Side-chain substitutions in a minibinder against a bacterial Uma2 family endonuclease

The target is a bacterial Uma2 family endonuclease with the sequence: MEIKKSSLASQKSKRNYTYRDYLDLPDDRNRYEILEGELIMGPAPITIHQRISRKIEIQLAYFVEKHNLGEIFDAPFDVIFGETNVIQPDLLFISNENKKILTEKNIQGAPDLIIEILSPATAYYDLIEKKEIYEKFGVQEYWIVDPKRQWIEIYTLTDRKYQLFQRQEIKGKIHSKILAGFELSLENIFK

The starting binder has the sequence: MTFLEYVKKHWKGVKTVEQAKELLRELKRRFPGEEDFESHLKDVHFMLHFILGDEYTEEDFLKA

Here is the predicted structure of the unmutated complex.
């Protein structure tokens, strides 16, 4: 009959999650990611995060489509950097030259540009761990957006290392290194 | 244990400026010769400022 299996089930928590394990995660409205084999769960984004994400996306998508540069995607959408790194960036851009990473179901490889919008629950991951991962896998341009301070920092790869390309706050304007000619007014984003 | 592993283990426990300064002191004590130490310390400063807001200042970072 039934044995004392409950303690074994509670001990099945893994420390080396893979994409295979990711596919079996519950549909419980939480956002799940795998960072270097560790399962990370974040809450749903709040209103200011959603507003900022949409305002940035509209400007990026318009520019990218107008100039036929590639495609913009937003979360939830899986980017598989490897079996132990499955991430859902807030916004991402895939250039026409890099389109081979876009599959029917997900993205398999490094997008050209990733944007993460900070929240208190995710600050360590966006500022530290994901920055290390994106650098390692060759994401060419990484934006970190601070909704509270109304800052945007942009890092770009030089010799396989991120360098601060630009930091603007409140009423500044930012430019993308890889999307030449793109300009974004922070005042319009953070309102 | 590395700089980044230490931060990962302890960042969620930081709720006050005093705790932020203690984290900074421990990082400086434990890992001063590690590769990219100064760059990582600046990343932690940004994270602490984001988590704690205006209570946590540049002076707190410098004096820790």
């Amino acid at each position: 009959m039934e044995i004392k299996k409950s303690s074994l089930a509670s001990q099945k928590s893994k420390r080396n999650y893979t994409y295979r394990d990711y596919l079996d995660l519950p549909d419980d409205r939480n956002r799940y990611e795998i960072l270097e084999g560790e399962l990370i769960m974040g809450p749903a984004p709040i209103t200011i995060h959603q507003r900022i994400s949409r305002k940035i996306e509209i400007q990026l998508a318009y520019f990218v489509e107008k100039h036929n540069l590639g495609e913009i995607f937003d979360a939830p959408f899986d980017v598989i950097f490897g079996e132990t790194n499955v991430i859902q960036p807030d916004l991402l851009f895939i250039s026409n030259e890099n389109k081979k990473i876009l599959t029917e179901k997900n993205i398999q490889g490094a997008p050209d540009l990733i944007i993460e919008i900070l929240s208190p629950a995710t600050a360590y991951y966006d500022l530290i761990e994901k920055k290390e991962i994106y650098e390692k896998f060759g994401v060419q341009e990484y934006w970190i957006v601070d909704p509270k301070r109304q800052w945007i920092e942009i890092y770009t790869l030089t010799d396989r290392k991120y360098q601060l390309f630009q930091r603007q706050e409140i009423k500044g304007k930012i430019h993308s290194k890889i999307l030449a000619g793109f300009e974004l007014s922070l005042e319009n984003i953070f309102k | 244990m590395t700089f980044l592993e230490y931060v990962k283990k302890h960042w969620k426990g930081v709720k006050t400026v005093e705790q932020a300064k203690e984290l900074l002191r421990e990082l400086k004590r434990r890992f001063p010769g590690e590769e990219d130490f100064e760059s990582h310390l600046k990343d932690v400063h940004f994270m602490l400022h984001f988590i704690l807001g205006d209570e946590y200042t540049e002076e707190d970072f410098l004096k820790a």

All structures here are predicted, and the effect of each substitution is inferred from a computed interface score rather than measured.

The first mutant changes K to W at position 8, in helix 1 of the binder, and it underperforms the starting design in silico. K8 forms salt bridges with the target's E38 and E129 and rests against its Y124. Tryptophan still touches Y124, hydrogen bonds to E38 and reaches the target's Q11, S13 and R15, but both salt bridges go and the binder shifts. The new contacts apparently do not repay the lost charge pairing. The starting design remains the template, the best design so far and the one from which the next mutant is made.

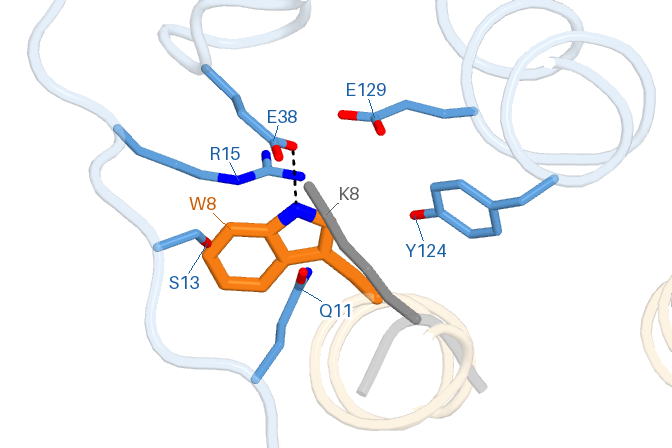
K to W at position 8, with the old side chain in gray, the new one in orange and target residues Q11, S13, R15, E38, Y124 and E129 in blue. In every panel, a dashed line is a polar contact in that particular model; the text goes by what most predictions agree on, which may be fewer bonds.

With V to L at position 7, also in helix 1, predicted affinity increases. Valine touches the target's Y124, whereas the longer leucine reaches both Y124 and I128, probably covering more of this nonpolar patch. Elsewhere, binder W11 gains contact with target Y125, and binder K12 and K42 pair with target E38 and E153, although binder H40 loses its hydrogen bond to target E132. This mutant becomes the template.

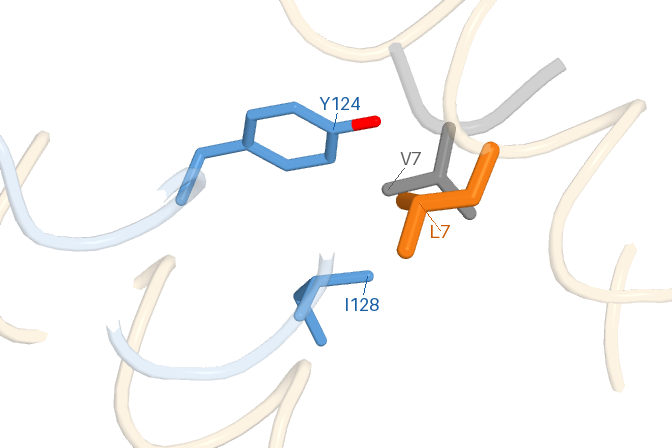
V to L at position 7, beside target residues Y124 and I128.

Changing L to K at position 7 gives a mutant that is far inferior by the score. Leucine lies against the target's Y124 and I128, but with lysine the binder cannot be placed reliably. The cost of burying a charge against those side chains is a likely cause, and L7 stays.

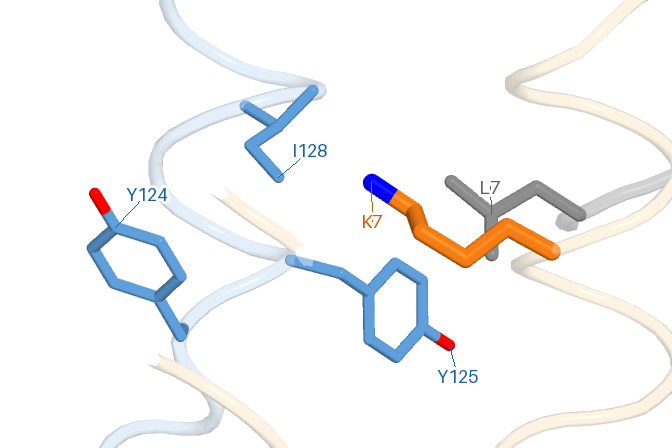
L to K at position 7, with target residues Y124, Y125 and I128.

In helix 3, H to R at position 49 decreases predicted affinity. Histidine lies against the target's R149 and hydrogen bonds to it. Arginine instead brings a positive charge close to that positive side chain, which suggests repulsion. The links from binder K42 to target Y155 and from binder D54 to target K148 also disappear, and the template is unchanged.

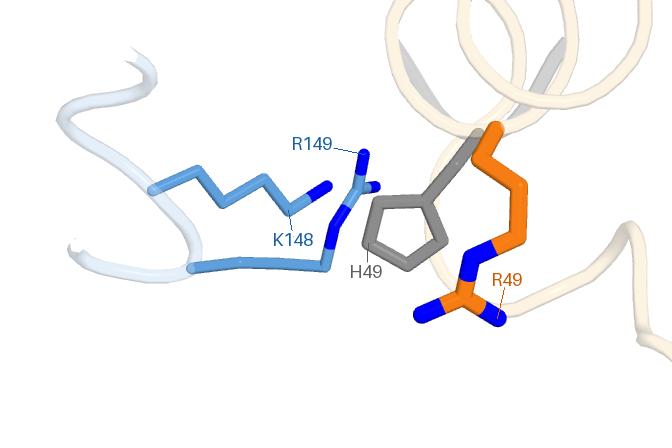
H to R at position 49, near target residues K148 and R149.

The substitution of L to R at position 4, in helix 1, underperforms in silico. Leucine rests on the target's E132, and arginine keeps that contact while adding a salt bridge. However, binder K12 loses target E38, and binder K42 loses target E153 and Y155. The local gain seems to be outweighed by these losses elsewhere, so the template keeps L4.

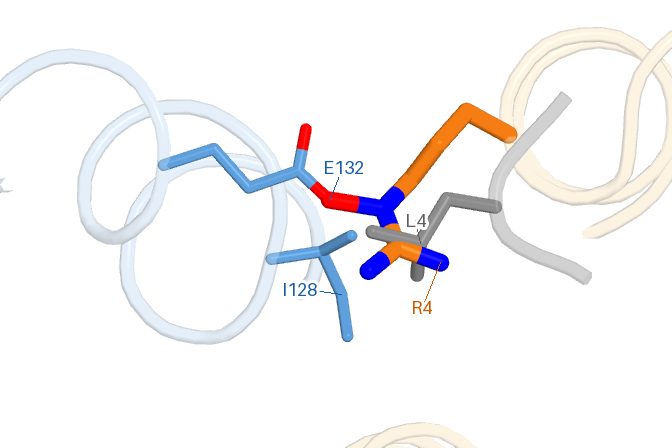
L to R at position 4, with target residues I128 and E132.

A mutant carrying K to I at position 42, in helix 3, is inferior by the score. Lysine makes a salt bridge with the target's E153 and a hydrogen bond to its Y155. Isoleucine can make neither and finds no lasting partner. Binder F50 gains contacts with target P147 and K148, but binder K12 and D54 lose their salt bridges. The lysine appears to help seat the helix, and it is retained.

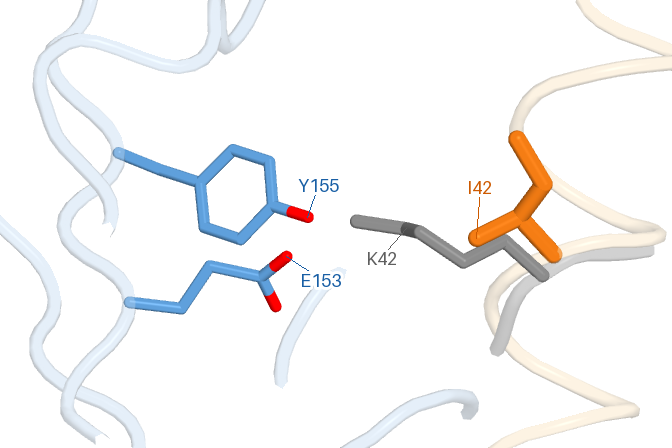
K to I at position 42, with target residues E153 and Y155.

Changing D to A at position 54, in a binder loop, lowers predicted affinity. Aspartate pairs with the target's K148, while alanine only grazes the neighbouring R149. Binder F50 picks up contacts with K148, but these apparently cannot replace the salt bridge. D54 stays.

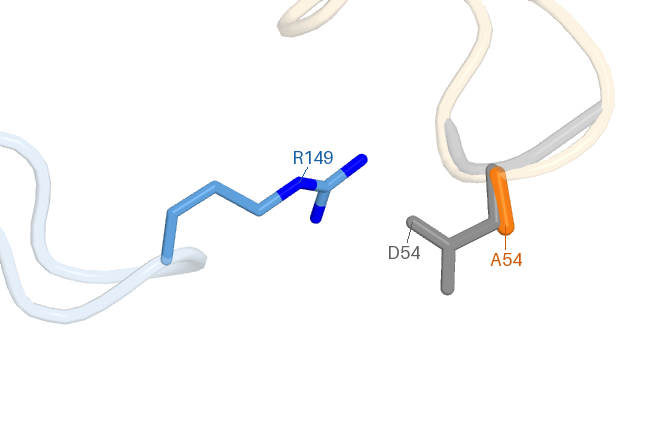
D to A at position 54, near target residue R149, with the old binder laid onto the new pose.

Back in helix 1, W to I at position 11 underperforms by a wide margin in silico. Tryptophan lies against the target's Y124 and Y125, and with isoleucine no dependable binding arrangement is predicted. A small branched side chain probably cannot cover two tyrosines as the broad indole ring does. The template keeps W11.

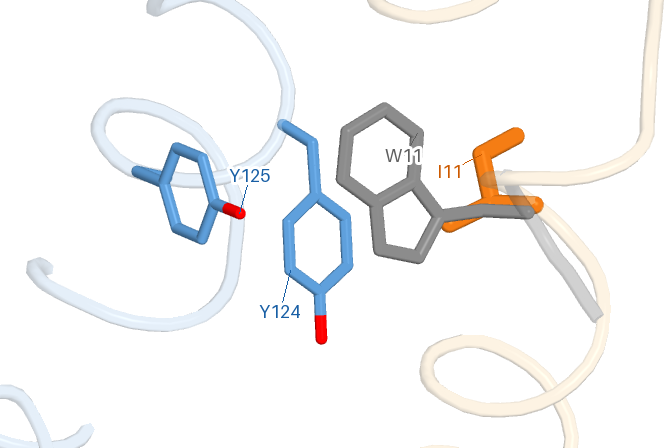
W to I at position 11, with target residues Y124 and Y125 and the mutant laid onto the template's pose.

The substitution of H to Q at position 49 is superior by the score. Glutamine still rests against the target's R149, although histidine's hydrogen bond is gone, as is the contact between binder D43 and target I128. The contacts therefore do not explain the gain. Taken with the arginine result, it suggests that a neutral polar side chain suits this positive neighbour. The mutant, carrying L7 and Q49, becomes the template.

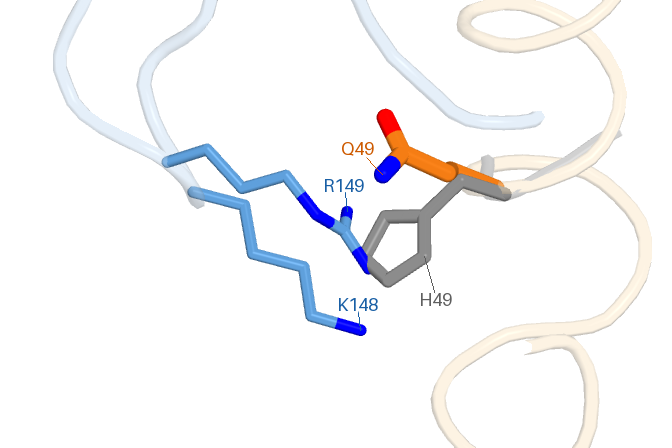
H to Q at position 49, near target residues K148 and R149.

With D to E at position 43, in helix 3, predicted affinity decreases sharply. Aspartate forms a salt bridge with the target's K131 while lying near its like-charged E153. Glutamate keeps the bridge, and both it and binder M47 gain contact with target I128. Nothing here accounts for so large a loss, though the extra methylene group may be hard to accommodate. D43 is retained.

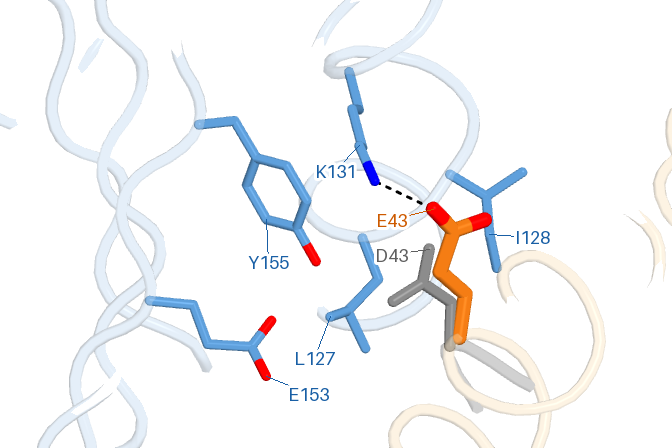
D to E at position 43, among target residues L127, I128, K131, E153 and Y155.

The mutant with W to L at position 11 is far inferior by the score and is set aside. In place of tryptophan's packing against the target's Y124 and Y125, the prediction offers no trustworthy complex. Since leucine fares much as isoleucine does, hydrophobicity alone seems insufficient here.

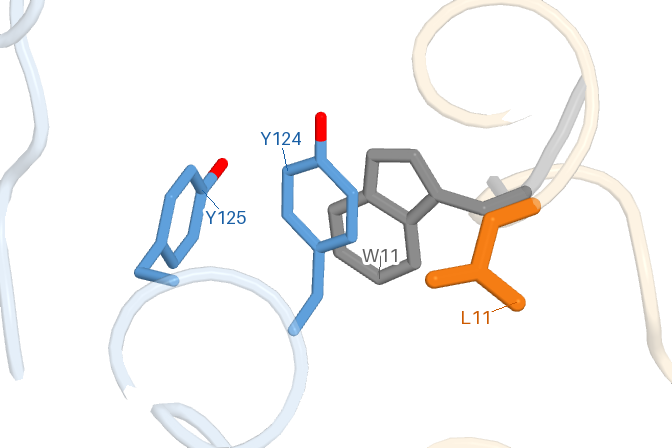
W to L at position 11, with target residues Y124 and Y125 and the mutant overlaid on the template's pose.

Changing H to R at position 40, in helix 3, leaves predicted affinity about the same. In the template, histidine has no persistent contact with the target, whereas arginine forms a salt bridge with target E132. The attraction may be offset by the cost of desolvating and ordering a flexible side chain. The template keeps H40.

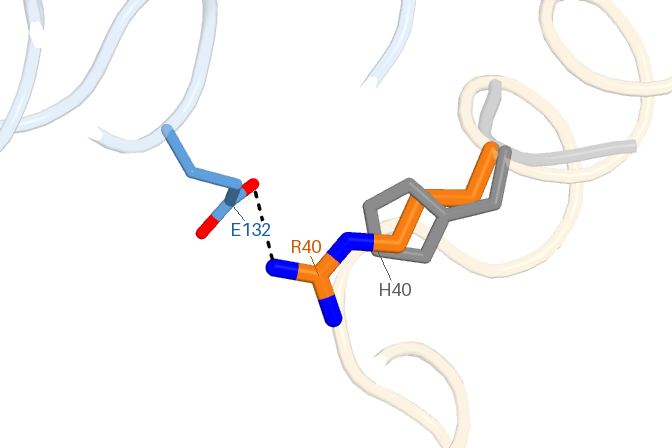
H to R at position 40, with target residue E132.

The substitution of L to A at position 7 greatly underperforms in silico. Leucine spans the target's Y124 and I128, and with alanine the binder's placement becomes uncertain. A methyl group presumably leaves this patch unfilled, consistent with the rising order of alanine, valine and leucine. L7 stays.

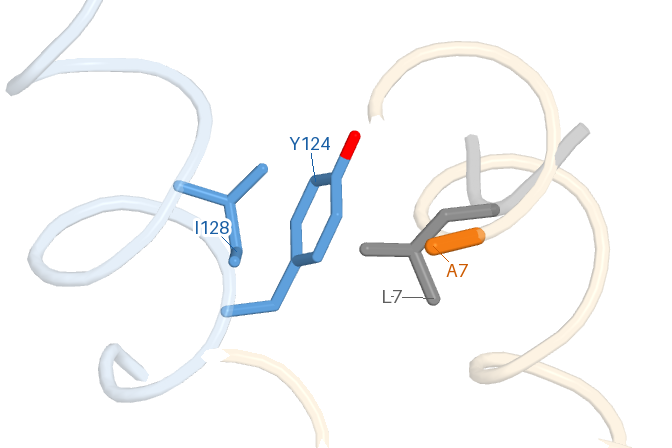
L to A at position 7, with target residues Y124 and I128 and the mutant laid onto the template's pose.

With W to R at position 11, predicted affinity decreases. Arginine preserves the packing against the target's Y124 and hydrogen bonds to Y125 instead of lying against it, while binder K12 loses its bridge to target E38. The penalty is milder than with isoleucine or leucine, perhaps because a long side chain with a flat end partly imitates tryptophan. W11 remains in the template.

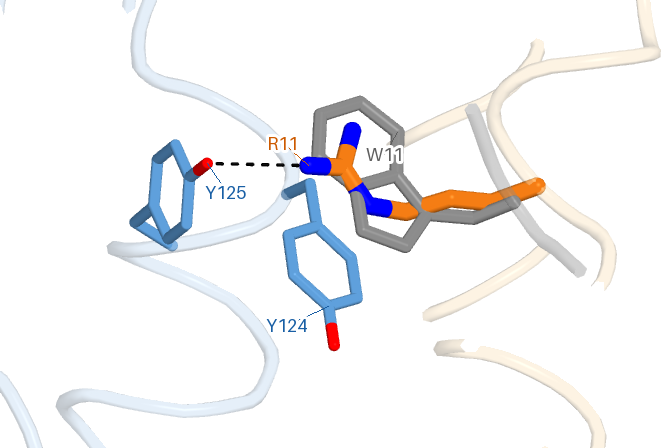
W to R at position 11, beside target residues Y124 and Y125.

In helix 3, F to N at position 50 outperforms the template in silico. Phenylalanine touches the target's L118, S119, P120, A123 and D146. The smaller asparagine keeps L118 and A123 and forms a hydrogen bond to D146, whose carboxylate is probably better served by an amide than by a nonpolar ring. Binder Q49 also gains a backbone hydrogen bond with target R149, and binder K8 settles against target Y124. N50 joins L7 and Q49 in the new template.

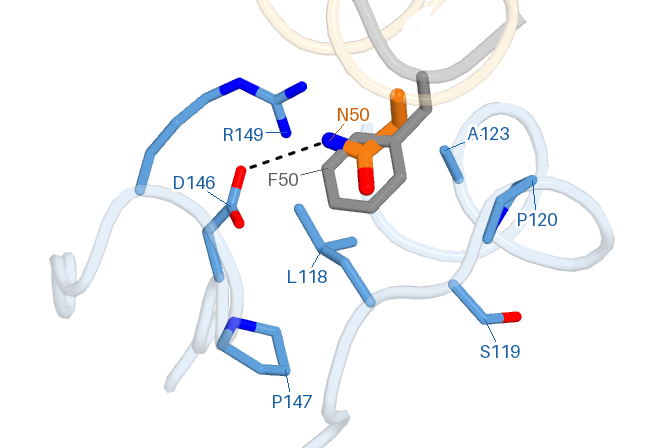
F to N at position 50, among target residues L118, S119, P120, A123, D146, P147 and R149.

A mutant carrying D to F at position 54 is far inferior by the score. The salt bridge to the target's K148 is lost, and the ring merely brushes its R149. Binder F46 and M47 gain contacts, but binder K42 parts from target E153 and Y155, and binder Q49 loses its backbone hydrogen bond. As with alanine, the missing negative charge is a likely cause, perhaps compounded here by bulk. D54 is kept.

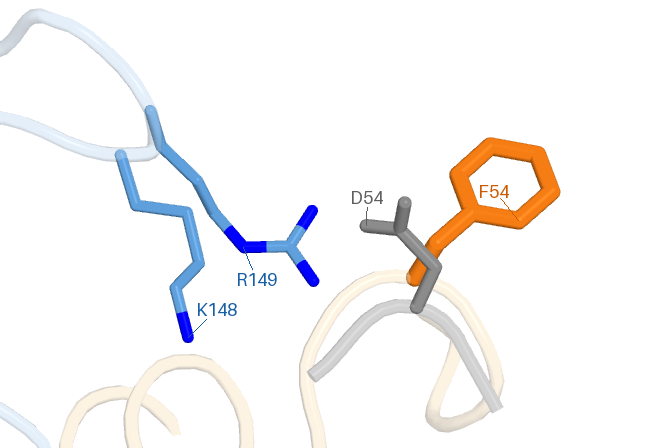
D to F at position 54, near target residues K148 and R149.

Changing K to E at position 12, in helix 1, makes no clear difference in silico. In this template the lysine only skims the target's E38 and Y125, and glutamate makes no consistent contact. Tolerance of a charge reversal suggests that the position now contributes little. The template keeps K12.

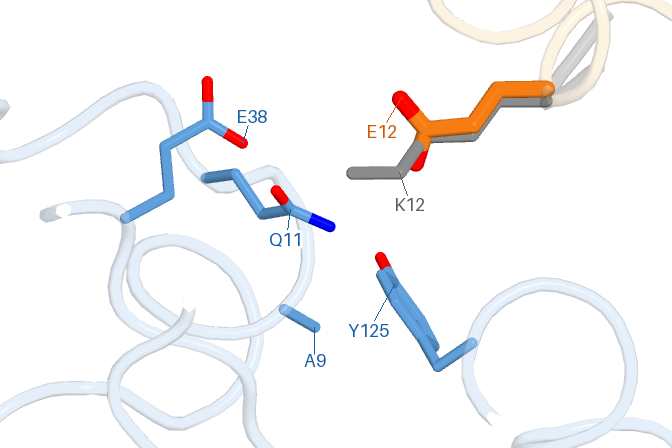
K to E at position 12, with target residues A9, Q11, E38 and Y125.

The substitution of F to L at position 46, in helix 3, is about level with the template by the score. Both side chains lie against the target's L127 and W151, and with leucine, binder M47 also touches target A123. Nonpolar packing without an aromatic ring appears sufficient, but with no clear gain F46 stays.

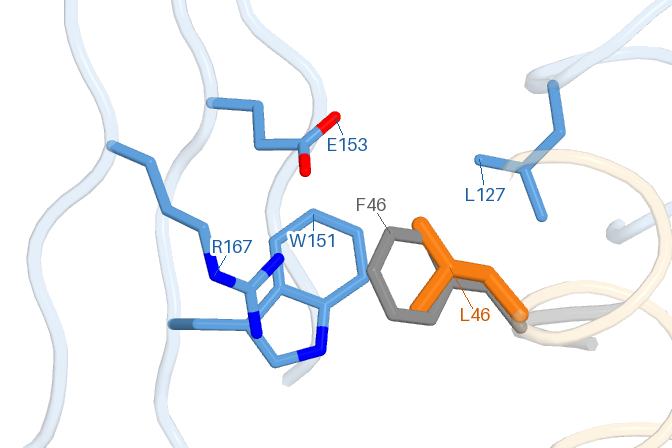
F to L at position 46, with target residues L127, W151, E153 and R167.

The best design overall combines V to L at position 7, H to Q at position 49 and F to N at position 50. It is far superior to the starting design by the score, and its interface is predicted with confidence.

Its sequence is: MTFLEYLKKHWKGVKTVEQAKELLRELKRRFPGEEDFESHLKDVHFMLQNILGDEYTEEDFLKA

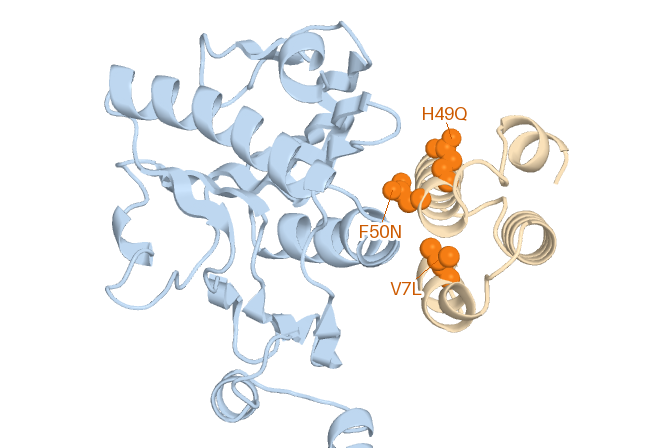
The whole final complex, with the target in pale blue, the binder in pale orange and the substituted side chains L7, Q49 and N50 as orange spheres.

Against this target, the predictions favor a binder whose helix 1 covers the target's Y124, Y125 and I128, using leucine at position 7 and tryptophan at position 11. A very small or positively charged residue at 7, or a branched aliphatic one at 11, is strongly disfavored. Nearby, leucine is preferred to arginine at position 4, and lysine at 8 suits the target's E38 and E129. In helix 3, either phenylalanine or leucine at 46 covers the target's L127 and W151. Binder M47 on target Y124 and binder D36 at target K161 also belong to the modelled interface, though neither is tested by substitution.

Around this packing, the predictions favor matched polar partners: lysine at 42 for the target's E153 and Y155, aspartate rather than glutamate at 43 for its K131, and aspartate at 54 for its K148. Neutral amides are preferred at 49 and 50, beside the target's R149 and D146. The changes to avoid are a positive charge at 49 and nonpolar replacements for the charged residues at 8, 42 and 54, while adding a salt bridge to the target's E132 brings no predicted benefit from either position 4 or position 40.